# Reading a minibinder's interface with a NIPSNAP protein

The surface our binder covers is a largely hydrophobic β-sheet face, together with an exposed strand edge, a neighboring helix and the C-terminal tail. It belongs to a NIPSNAP domain-containing protein from Lactobacillaceae.

Target sequence: MKQLRIYTLKDQAAAHEYLENHWTKHLVSLPKFGIHVEKVFGENNPSGNCRVFALVSSSQDNLHELNAKYMQSDAFKDDMQGFDMTKIVSVEDVDLFPGENISNLF

Starting binder, 74 residues: SDDEVRAAASVAVFMVRPKVEALRAEGKKPEVSLDVRKEGDDLFFTVSIEADGEVKTFRFVFESRGFFFPYEEQ

Modelled complex:
Amino acid sequence: MKQLRIYTLKDQAAAHEYLENHWTKHLVSLPKFGIHVEKVFGENNPSGNCRVFALVSSSQDNLHELNAKYMQSDAFKDDMQGFDMTKIVSVEDVDLFPGENISNLF
Amino acid sequence: SDDEVRAAASVAVFMVRPKVEALRAEGKKPEVSLDVRKEGDDLFFTVSIEADGEVKTFRFVFESRGFFFPYEEQ
Repeated sequence: MKQLRIYTLKDQAAAHEYLENHWTKHLVSLPKFGIHVEKVFGENNPSGNCRVFALVSSSQDNLHELNAKYMQSDAFKDDMQGFDMTKIVSVEDVDLFPGENISNLF
Repeated sequence: SDDEVRAAASVAVFMVRPKVEALRAEGKKPEVSLDVRKEGDDLFFTVSIEADGEVKTFRFVFESRGFFFPYEEQ
């Protein structure tokens, strides 16, 4: 099962801080919850909300529950140490279907 | 790698999808094409939406270090 997880940050500085300083910690923690991180991208937008996109997968059949368990965990709390959580405006996820035909995603 | 291209494509599609859905909500039949070009370690995506003889183009540059930005013009 694959998902695109989308973290909307208040501004560009927050997105860069989250990507550069905290996603390196998530890369260590997420596999312990059965979540594989394939790639993370940071949006570069100087004048608005900026997003961090993470393509994740798991051999388990419910990434939503795995992500929720992780985000409620002490591991997530420790990963986010020093980060002002009010900078995170929203978190959403988009399920990705098997069969990587780009045209089917529209 | 192919995994990086697929991940970047997923992001580009997500960024453009609201525009396609808006056109469909207007009763139009948008046709979407996606092109990717690699220059060095960077990926350049072009997403084109054609509807009613009008074409809109959205471009993205995905840098190897993990940042991306919209590339305007054309």

The binder lays its first helix across the sheet and pairs its fourth strand with the target backbone at Gly42 and Asn44. Nothing here has been made or assayed; all structures and binding effects are computed. Each mutant is built from and compared with the reference, the best binder so far.

## 1. Ala9Arg/Phe68Tyr

Q: Helix residue Ala9 touches target Ile102, while Phe68, on the pairing strand, meets target Phe41, Gly42, Glu43 and Phe53. What does Ala9Arg/Phe68Tyr do?

A: It ranks far worse, with no reliable bound arrangement. The added charge or hydroxyl may suit these nonpolar neighbors poorly.

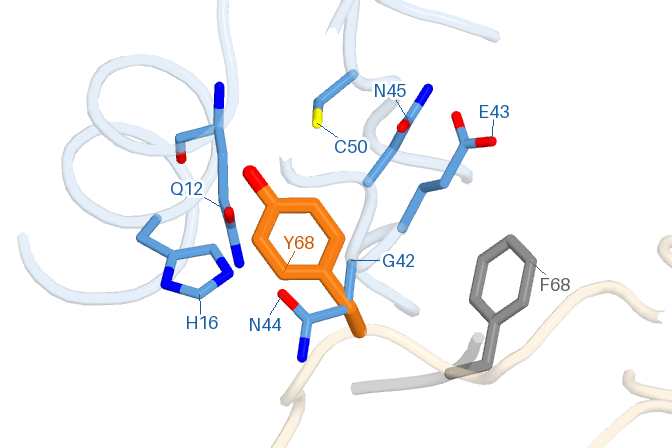
Phe68Tyr laid onto the reference pose, with the old side chain gray, the new one orange, and target residues including Gly42, Glu43 and Asn44 blue. These views use one predicted model apiece and draw its polar contacts as dashes; the text follows the consensus of the predictions, so the two can differ.

## 2. Phe14Tyr/Val47Asn/Phe62Ala

Q: On the helix, Phe14 covers target Leu4, Ile6, Phe53 and Val94. In the binder's sheet, Val47 grazes target Phe106 and Phe62 meets target Phe41. How does Phe14Tyr/Val47Asn/Phe62Ala fare?

A: It is a far poorer predicted binder and cannot be placed confidently. Stripping hydrophobic bulk from the binder's sheet is one possible cause.

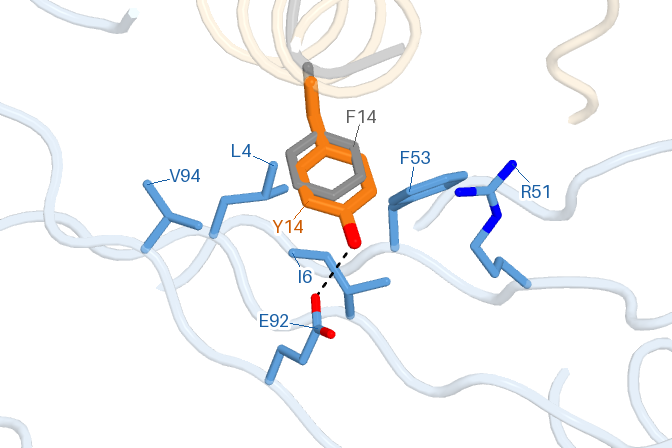
Phe14Tyr near target Leu4, Ile6, Phe53, Glu92 and Val94.

## 3. Ala7Trp/Phe67Gln/Phe68Trp

Q: Helix residue Ala7 nestles against target Lys39, Phe41 and Leu55. Beside binder Phe68, Phe67 contacts target His16, Leu19, Glu20 and Gly42. What of Ala7Trp/Phe67Gln/Phe68Trp?

A: By the model, it is much less likely to bind. No clear complex emerges; perhaps the tryptophans crowd the interface, or glutamine cannot replace a ring.

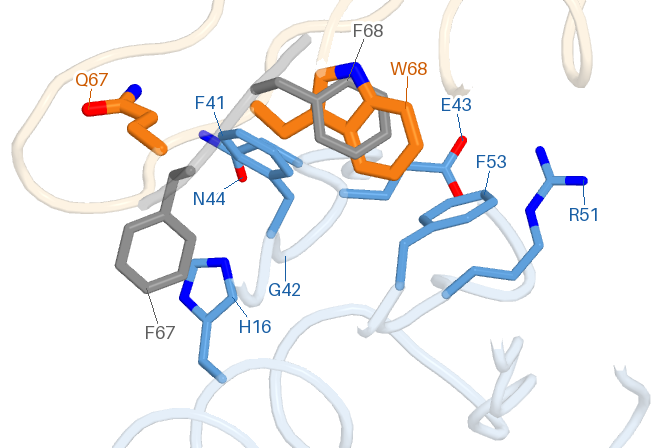
Phe67Gln/Phe68Trp overlaid on the reference pose, near target His16, Phe41 and Phe53.

## 4. Phe14Ser/Gly66Ile/Phe67Tyr

Q: Binder Gly66 shares a backbone hydrogen bond with target Gly42, while Phe14 and Phe67 cover the target's sheet and helix. What follows from Phe14Ser/Gly66Ile/Phe67Tyr?

A: The set is predicted to be strongly deleterious, and the pose is uncertain. Serine may leave a hydrophobic patch bare, and isoleucine could distort the strand pairing.

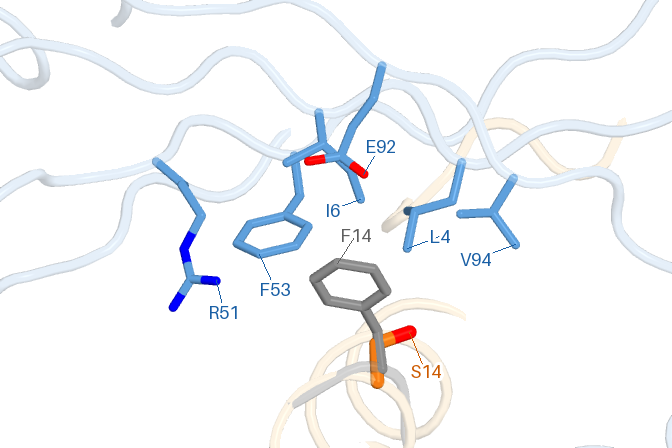
Phe14Ser overlaid on the reference pose, facing target Leu4, Ile6 and Phe53.

## 5. Ala9Thr/Val16Asn

Q: From the helix, Ala9 and Val16 touch the target's tail at Ile102 and Phe106, respectively. How does Ala9Thr/Val16Asn compare?

A: It ranks far worse and lacks a convincing pose. Polar side chains plausibly make poor partners for these greasy residues.

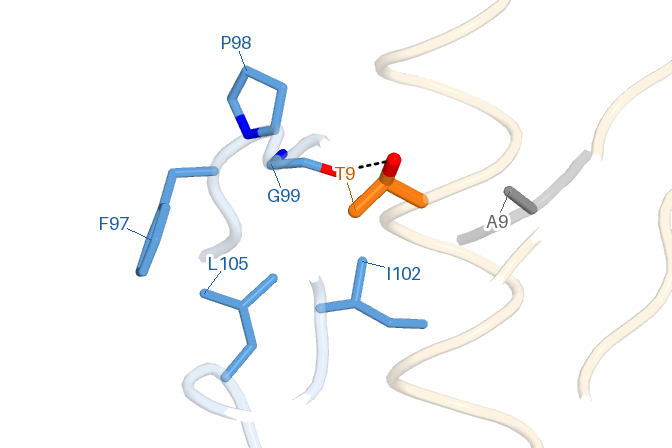
Ala9Thr beside target Ile102 and Leu105.

## 6. Ala8Leu/Val32Ile

Q: Helix residue Ala8 rests on target Phe41, and first-strand Val32 on target Phe106. What does the added bulk of Ala8Leu/Val32Ile bring?

A: This mutant is a much poorer predicted binder, with no dependable placement. One or both sites may lack spare room.

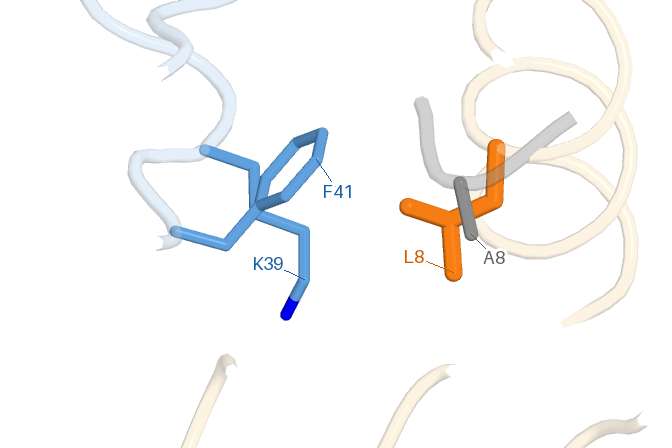
Ala8Leu beside target Lys39 and Phe41.

## 7. Val13Leu/Phe69Arg

Q: Helix residue Val13 contacts target Leu105 and Phe106; Phe69, on the pairing strand, lies against target Asn44. Where does Val13Leu/Phe69Arg rank?

A: It ranks better and becomes the reference. Leu13 has no lasting target contact and Arg69 only brushes target Asn44. The benefit may be indirect, since binder Arg65 gains a salt bridge to target Glu20, while binder Val11 and Phe67 reach target Phe41 and Asn44, respectively.

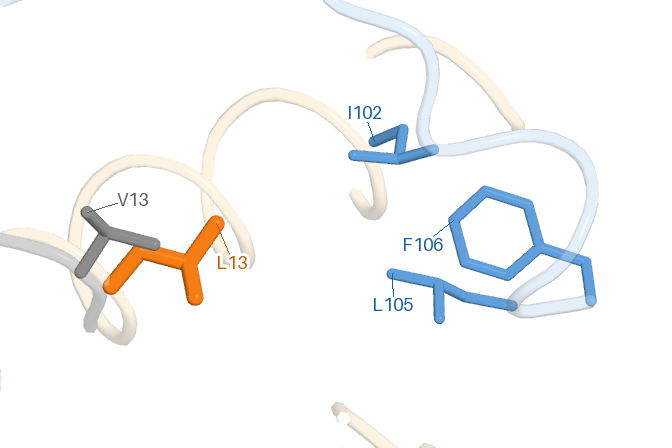
Val13Leu near target Ile102, Leu105 and Phe106.

## 8. Arg6Glu/Phe62Lys/Phe68Ile

Q: Helix residue Arg6 skims target Glu100 and Phe106, and binder Phe62 and Phe68 both press on target Phe41. What happens with Arg6Glu/Phe62Lys/Phe68Ile?

A: The model finds it far less likely to bind and cannot settle its position. Losing both rings probably undermines the packing around target Phe41.

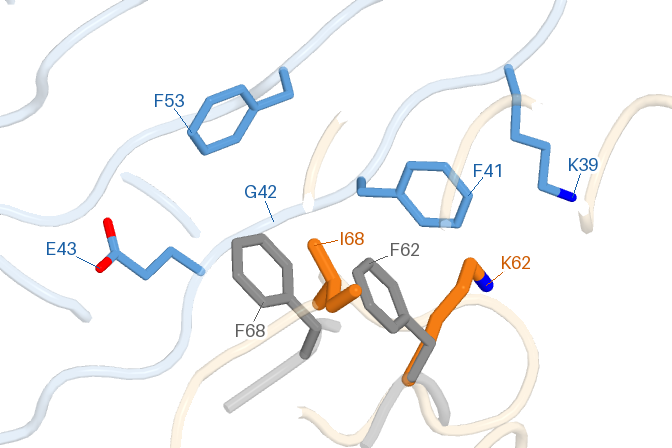
Phe62Lys/Phe68Ile overlaid on the reference pose, near target Lys39, Phe41 and Phe53.

## 9. Met15Leu/Phe62Ala

Q: Helix residue Met15 lies along target Arg51, and binder Phe62 against target Phe41. What is the effect of Met15Leu/Phe62Ala?

A: The pair is predicted to be strongly deleterious, leaving no trustworthy pose. Each mutant lacking Phe62 fares badly, which implicates that ring without isolating it.

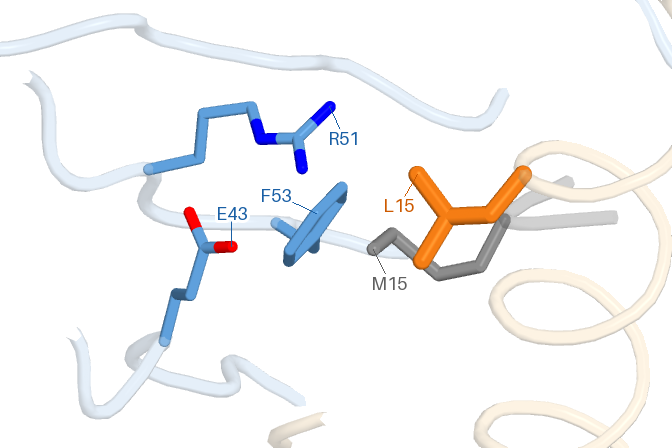
Met15Leu near target Glu43, Arg51 and Phe53.

## 10. Arg6Trp/Phe68Tyr

Q: Binder Arg6 hardly reaches the target's tail, whereas Phe68 sits against target Phe41 and Phe53. How about Arg6Trp/Phe68Tyr?

A: It ranks far worse, with the complex unresolved. Tyr68 recurs from mutant 1, suggesting that its hydroxyl fits poorly.

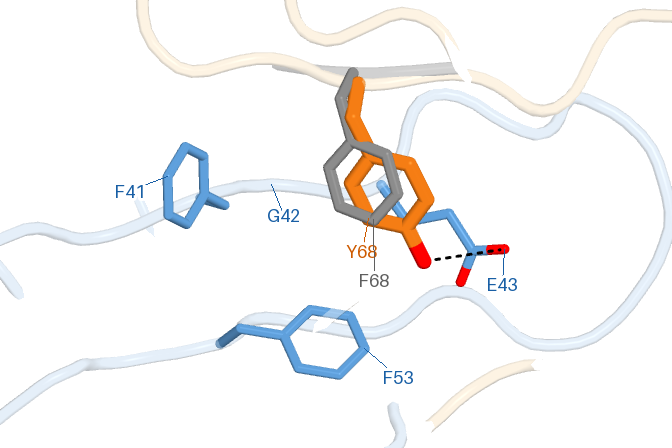
Phe68Tyr among target Phe41, Gly42, Glu43 and Phe53.

## 11. Arg6Gly/Phe67Val

Q: Binder Arg6 is peripheral, while Phe67 spans the target's helix and strand edge. What does shrinking both through Arg6Gly/Phe67Val do?

A: The result is a far poorer predicted binder with no assured pose. Valine may be too short for that span, and glycine may loosen the binder's helix.

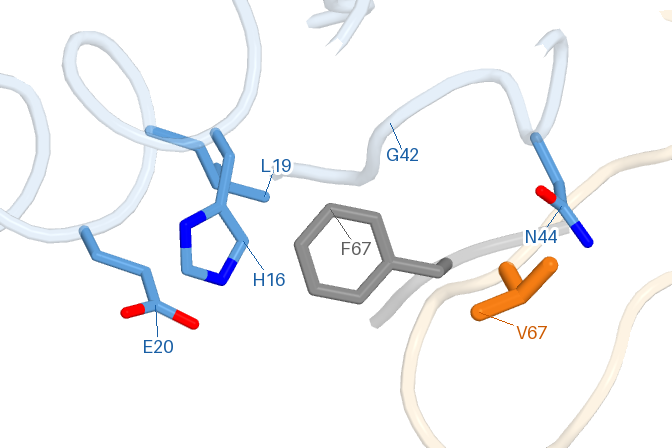
Phe67Val facing target His16, Leu19 and Glu20.

## 12. Ala9Met/Arg65Ala

Q: Binder Ala9 now just grazes target Ile102, and loop residue Arg65 pairs with target Glu20. What comes of Ala9Met/Arg65Ala?

A: It is predicted to be neutral, so the reference stays. Met9 remains marginal, and the salt bridge disappears, as does binder Val11's contact with target Phe41. The bridge appears dispensable.

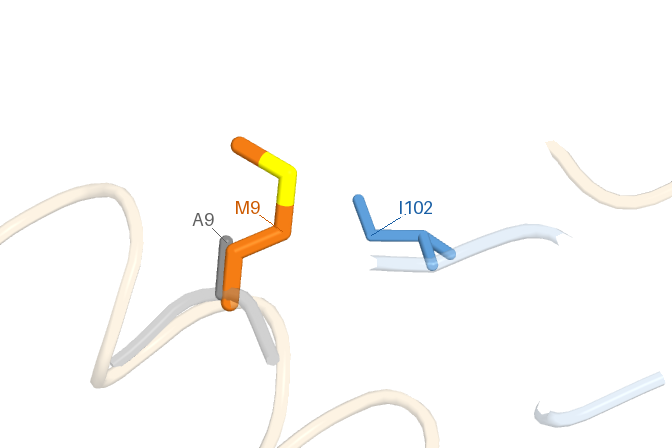
Ala9Met beside target Ile102.

## 13. Ser10Ile/Pro70His

Q: Helix residue Ser10 lightly touches target Leu96 and Glu100; Pro70, on the pairing strand, has no stable target partner. How does Ser10Ile/Pro70His fare?

A: It is more likely to bind, by the model, and becomes the reference. Ile10 rests on target Leu96, His70 hydrogen-bonds to target Glu43, and binder Arg24 regains a hydrogen bond to the backbone of target Phe106. Added burial, polar pairing or both could be responsible.

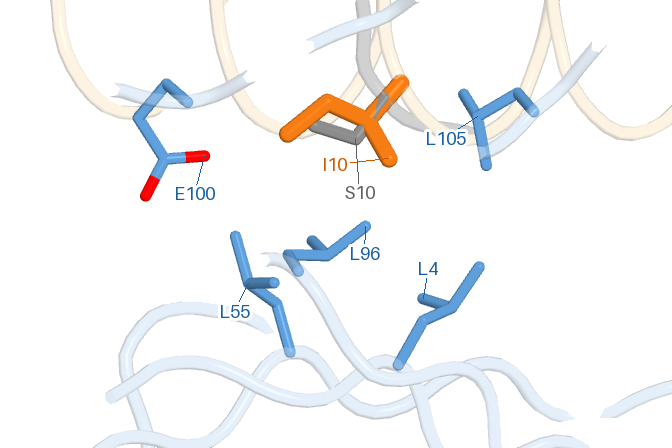
Ser10Ile near target Leu4, Leu55 and Leu96.

## 14. Arg24Gly/Arg69Glu

Q: Helix residue Arg24 bonds to target Phe106, and binder Arg69 skims target Asn44. What does Arg24Gly/Arg69Glu change?

A: It ranks about the same and is not kept. Gly24 loses the bond and Glu69 stays peripheral, so neither arginine seems essential.

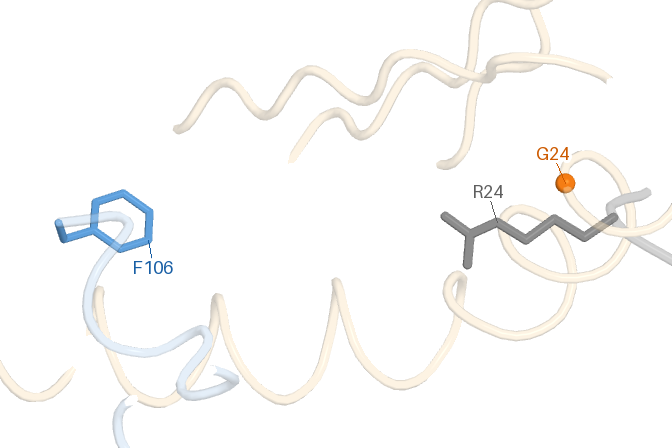
Arg24Gly near target Phe106.

## 15. Val20Ile/His70Met

Q: Helix residue Val20 meets target Phe106, and binder His70 bonds to target Glu43. What about Val20Ile/His70Met?

A: The pair is predicted to be deleterious. Neither new residue holds a target contact. Methionine cannot reproduce histidine's hydrogen bond, a plausible cost, though Ile20 may contribute.

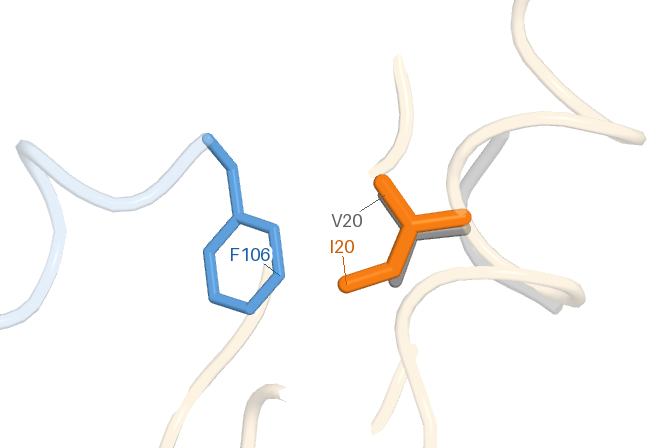
Val20Ile near target Phe106.

## 16. Phe14Tyr/Glu21Arg/Phe67Trp

Q: Binder Phe14 covers the hydrophobic sheet patch, helix residue Glu21 has no regular target contact, and Phe67 meets target His16, Leu19, Glu20 and Gly42. How does Phe14Tyr/Glu21Arg/Phe67Trp compare?

A: It is a better predicted binder and the new reference. Tyr14 and Trp67 hydrogen-bond to target Glu92 and Glu20, respectively, while Arg21 brushes target Leu105. The rings probably help by adding polar bonds while preserving packing. Mutant 2's loss therefore likely stems from its other substitutions.

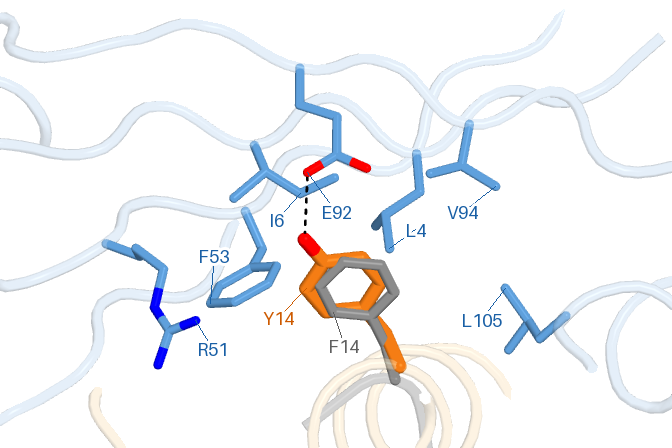
Phe14Tyr among target Leu4, Ile6, Phe53, Glu92 and Val94.

## 17. Ala12Val/Phe68Ile/His70Pro

Q: Helix residue Ala12 makes no persistent target contact, binder Phe68 sits at the strand edge, and His70 bonds to target Glu43. What follows from Ala12Val/Phe68Ile/His70Pro?

A: It ranks worse. Ile68 keeps the backbone pairing and Pro70 touches target Asn45, but both lose target Glu43, and binder Met15 leaves target Arg51. These losses may explain the decline.

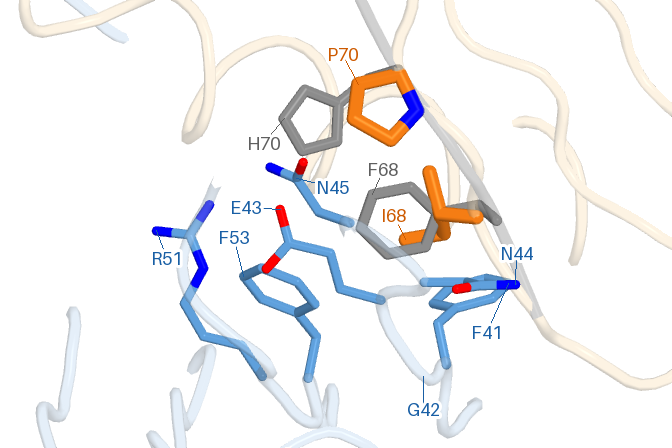
Phe68Ile/His70Pro near target Phe41, Glu43, Asn45 and Phe53.

## 18. Glu4Ala/Phe68Trp

Q: Helix residue Glu4 lies against target Lys39, and binder Phe68 against target Phe41 and Phe53. What does Glu4Ala/Phe68Trp do?

A: By the model, it is far less likely to bind. Trp68 keeps the old contacts, but Ala4 scarcely reaches target Lys39, binder His70 loses its packing against target Glu43, and binder Arg6 nears the like-charged target Lys2. Poorer electrostatics or crowding may contribute, though the contacts do not fully explain so large a drop.

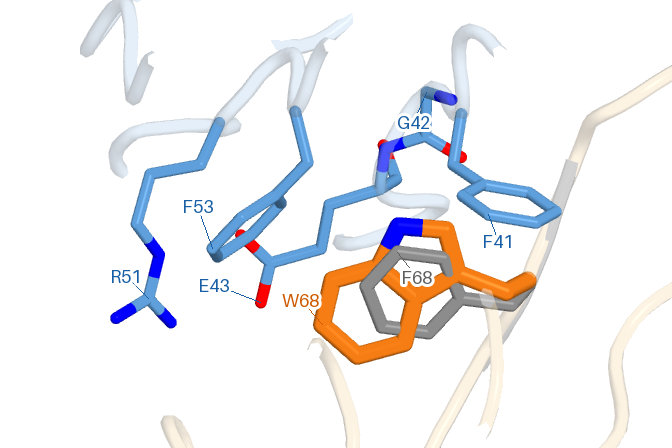
Phe68Trp among target Phe41, Glu43, Arg51 and Phe53.

## What the target wants

Mutant 16 is the best overall and ranks far better than the start. It carries Ser10Ile/Val13Leu/Phe14Tyr/Glu21Arg/Phe67Trp/Phe69Arg/Pro70His, and its interface is confidently predicted.

Final sequence: SDDEVRAAAIVALYMVRPKVRALRAEGKKPEVSLDVRKEGDDLFFTVSIEADGEVKTFRFVFESRGWFRHYEEQ

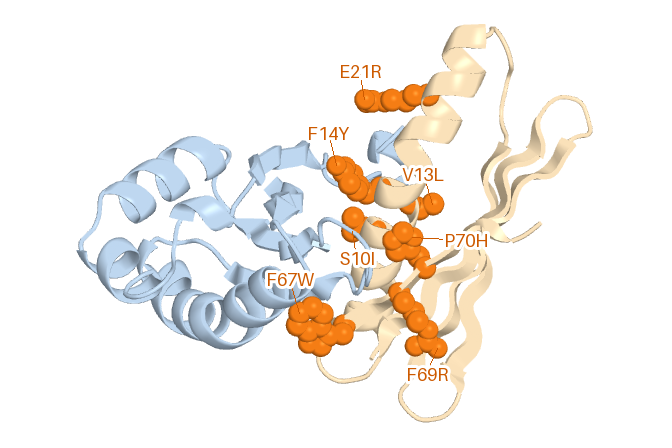
The final complex, with the target pale blue, the binder pale orange, and side chains that differ from the start as orange spheres.

The predictions favor a hydrophobic center, with binder Val11, Phe62 and Phe68 around target Phe41 and small residues at binder positions 7 and 8. Binder Gly66 and Phe68 supply the backbone pairing, and Ile10 covers target Leu96. Nonpolar binder residues 13, 16, 20 and 32 surround target Phe106.

Around that center, they favor rings that donate hydrogen bonds: binder Tyr14, Trp67 and His70, facing target Glu92, Glu20 and Glu43. Binder arginines at 24, 65 and 69 appear negotiable.

Since substitutions always come in groups, individual roles remain inferences. Still, the predictions argue against replacing binder Phe62 or Phe68, even with another aromatic at 68, and against removing the rings at 14, 67 or 70, enlarging 7 or 8, or making 16 polar.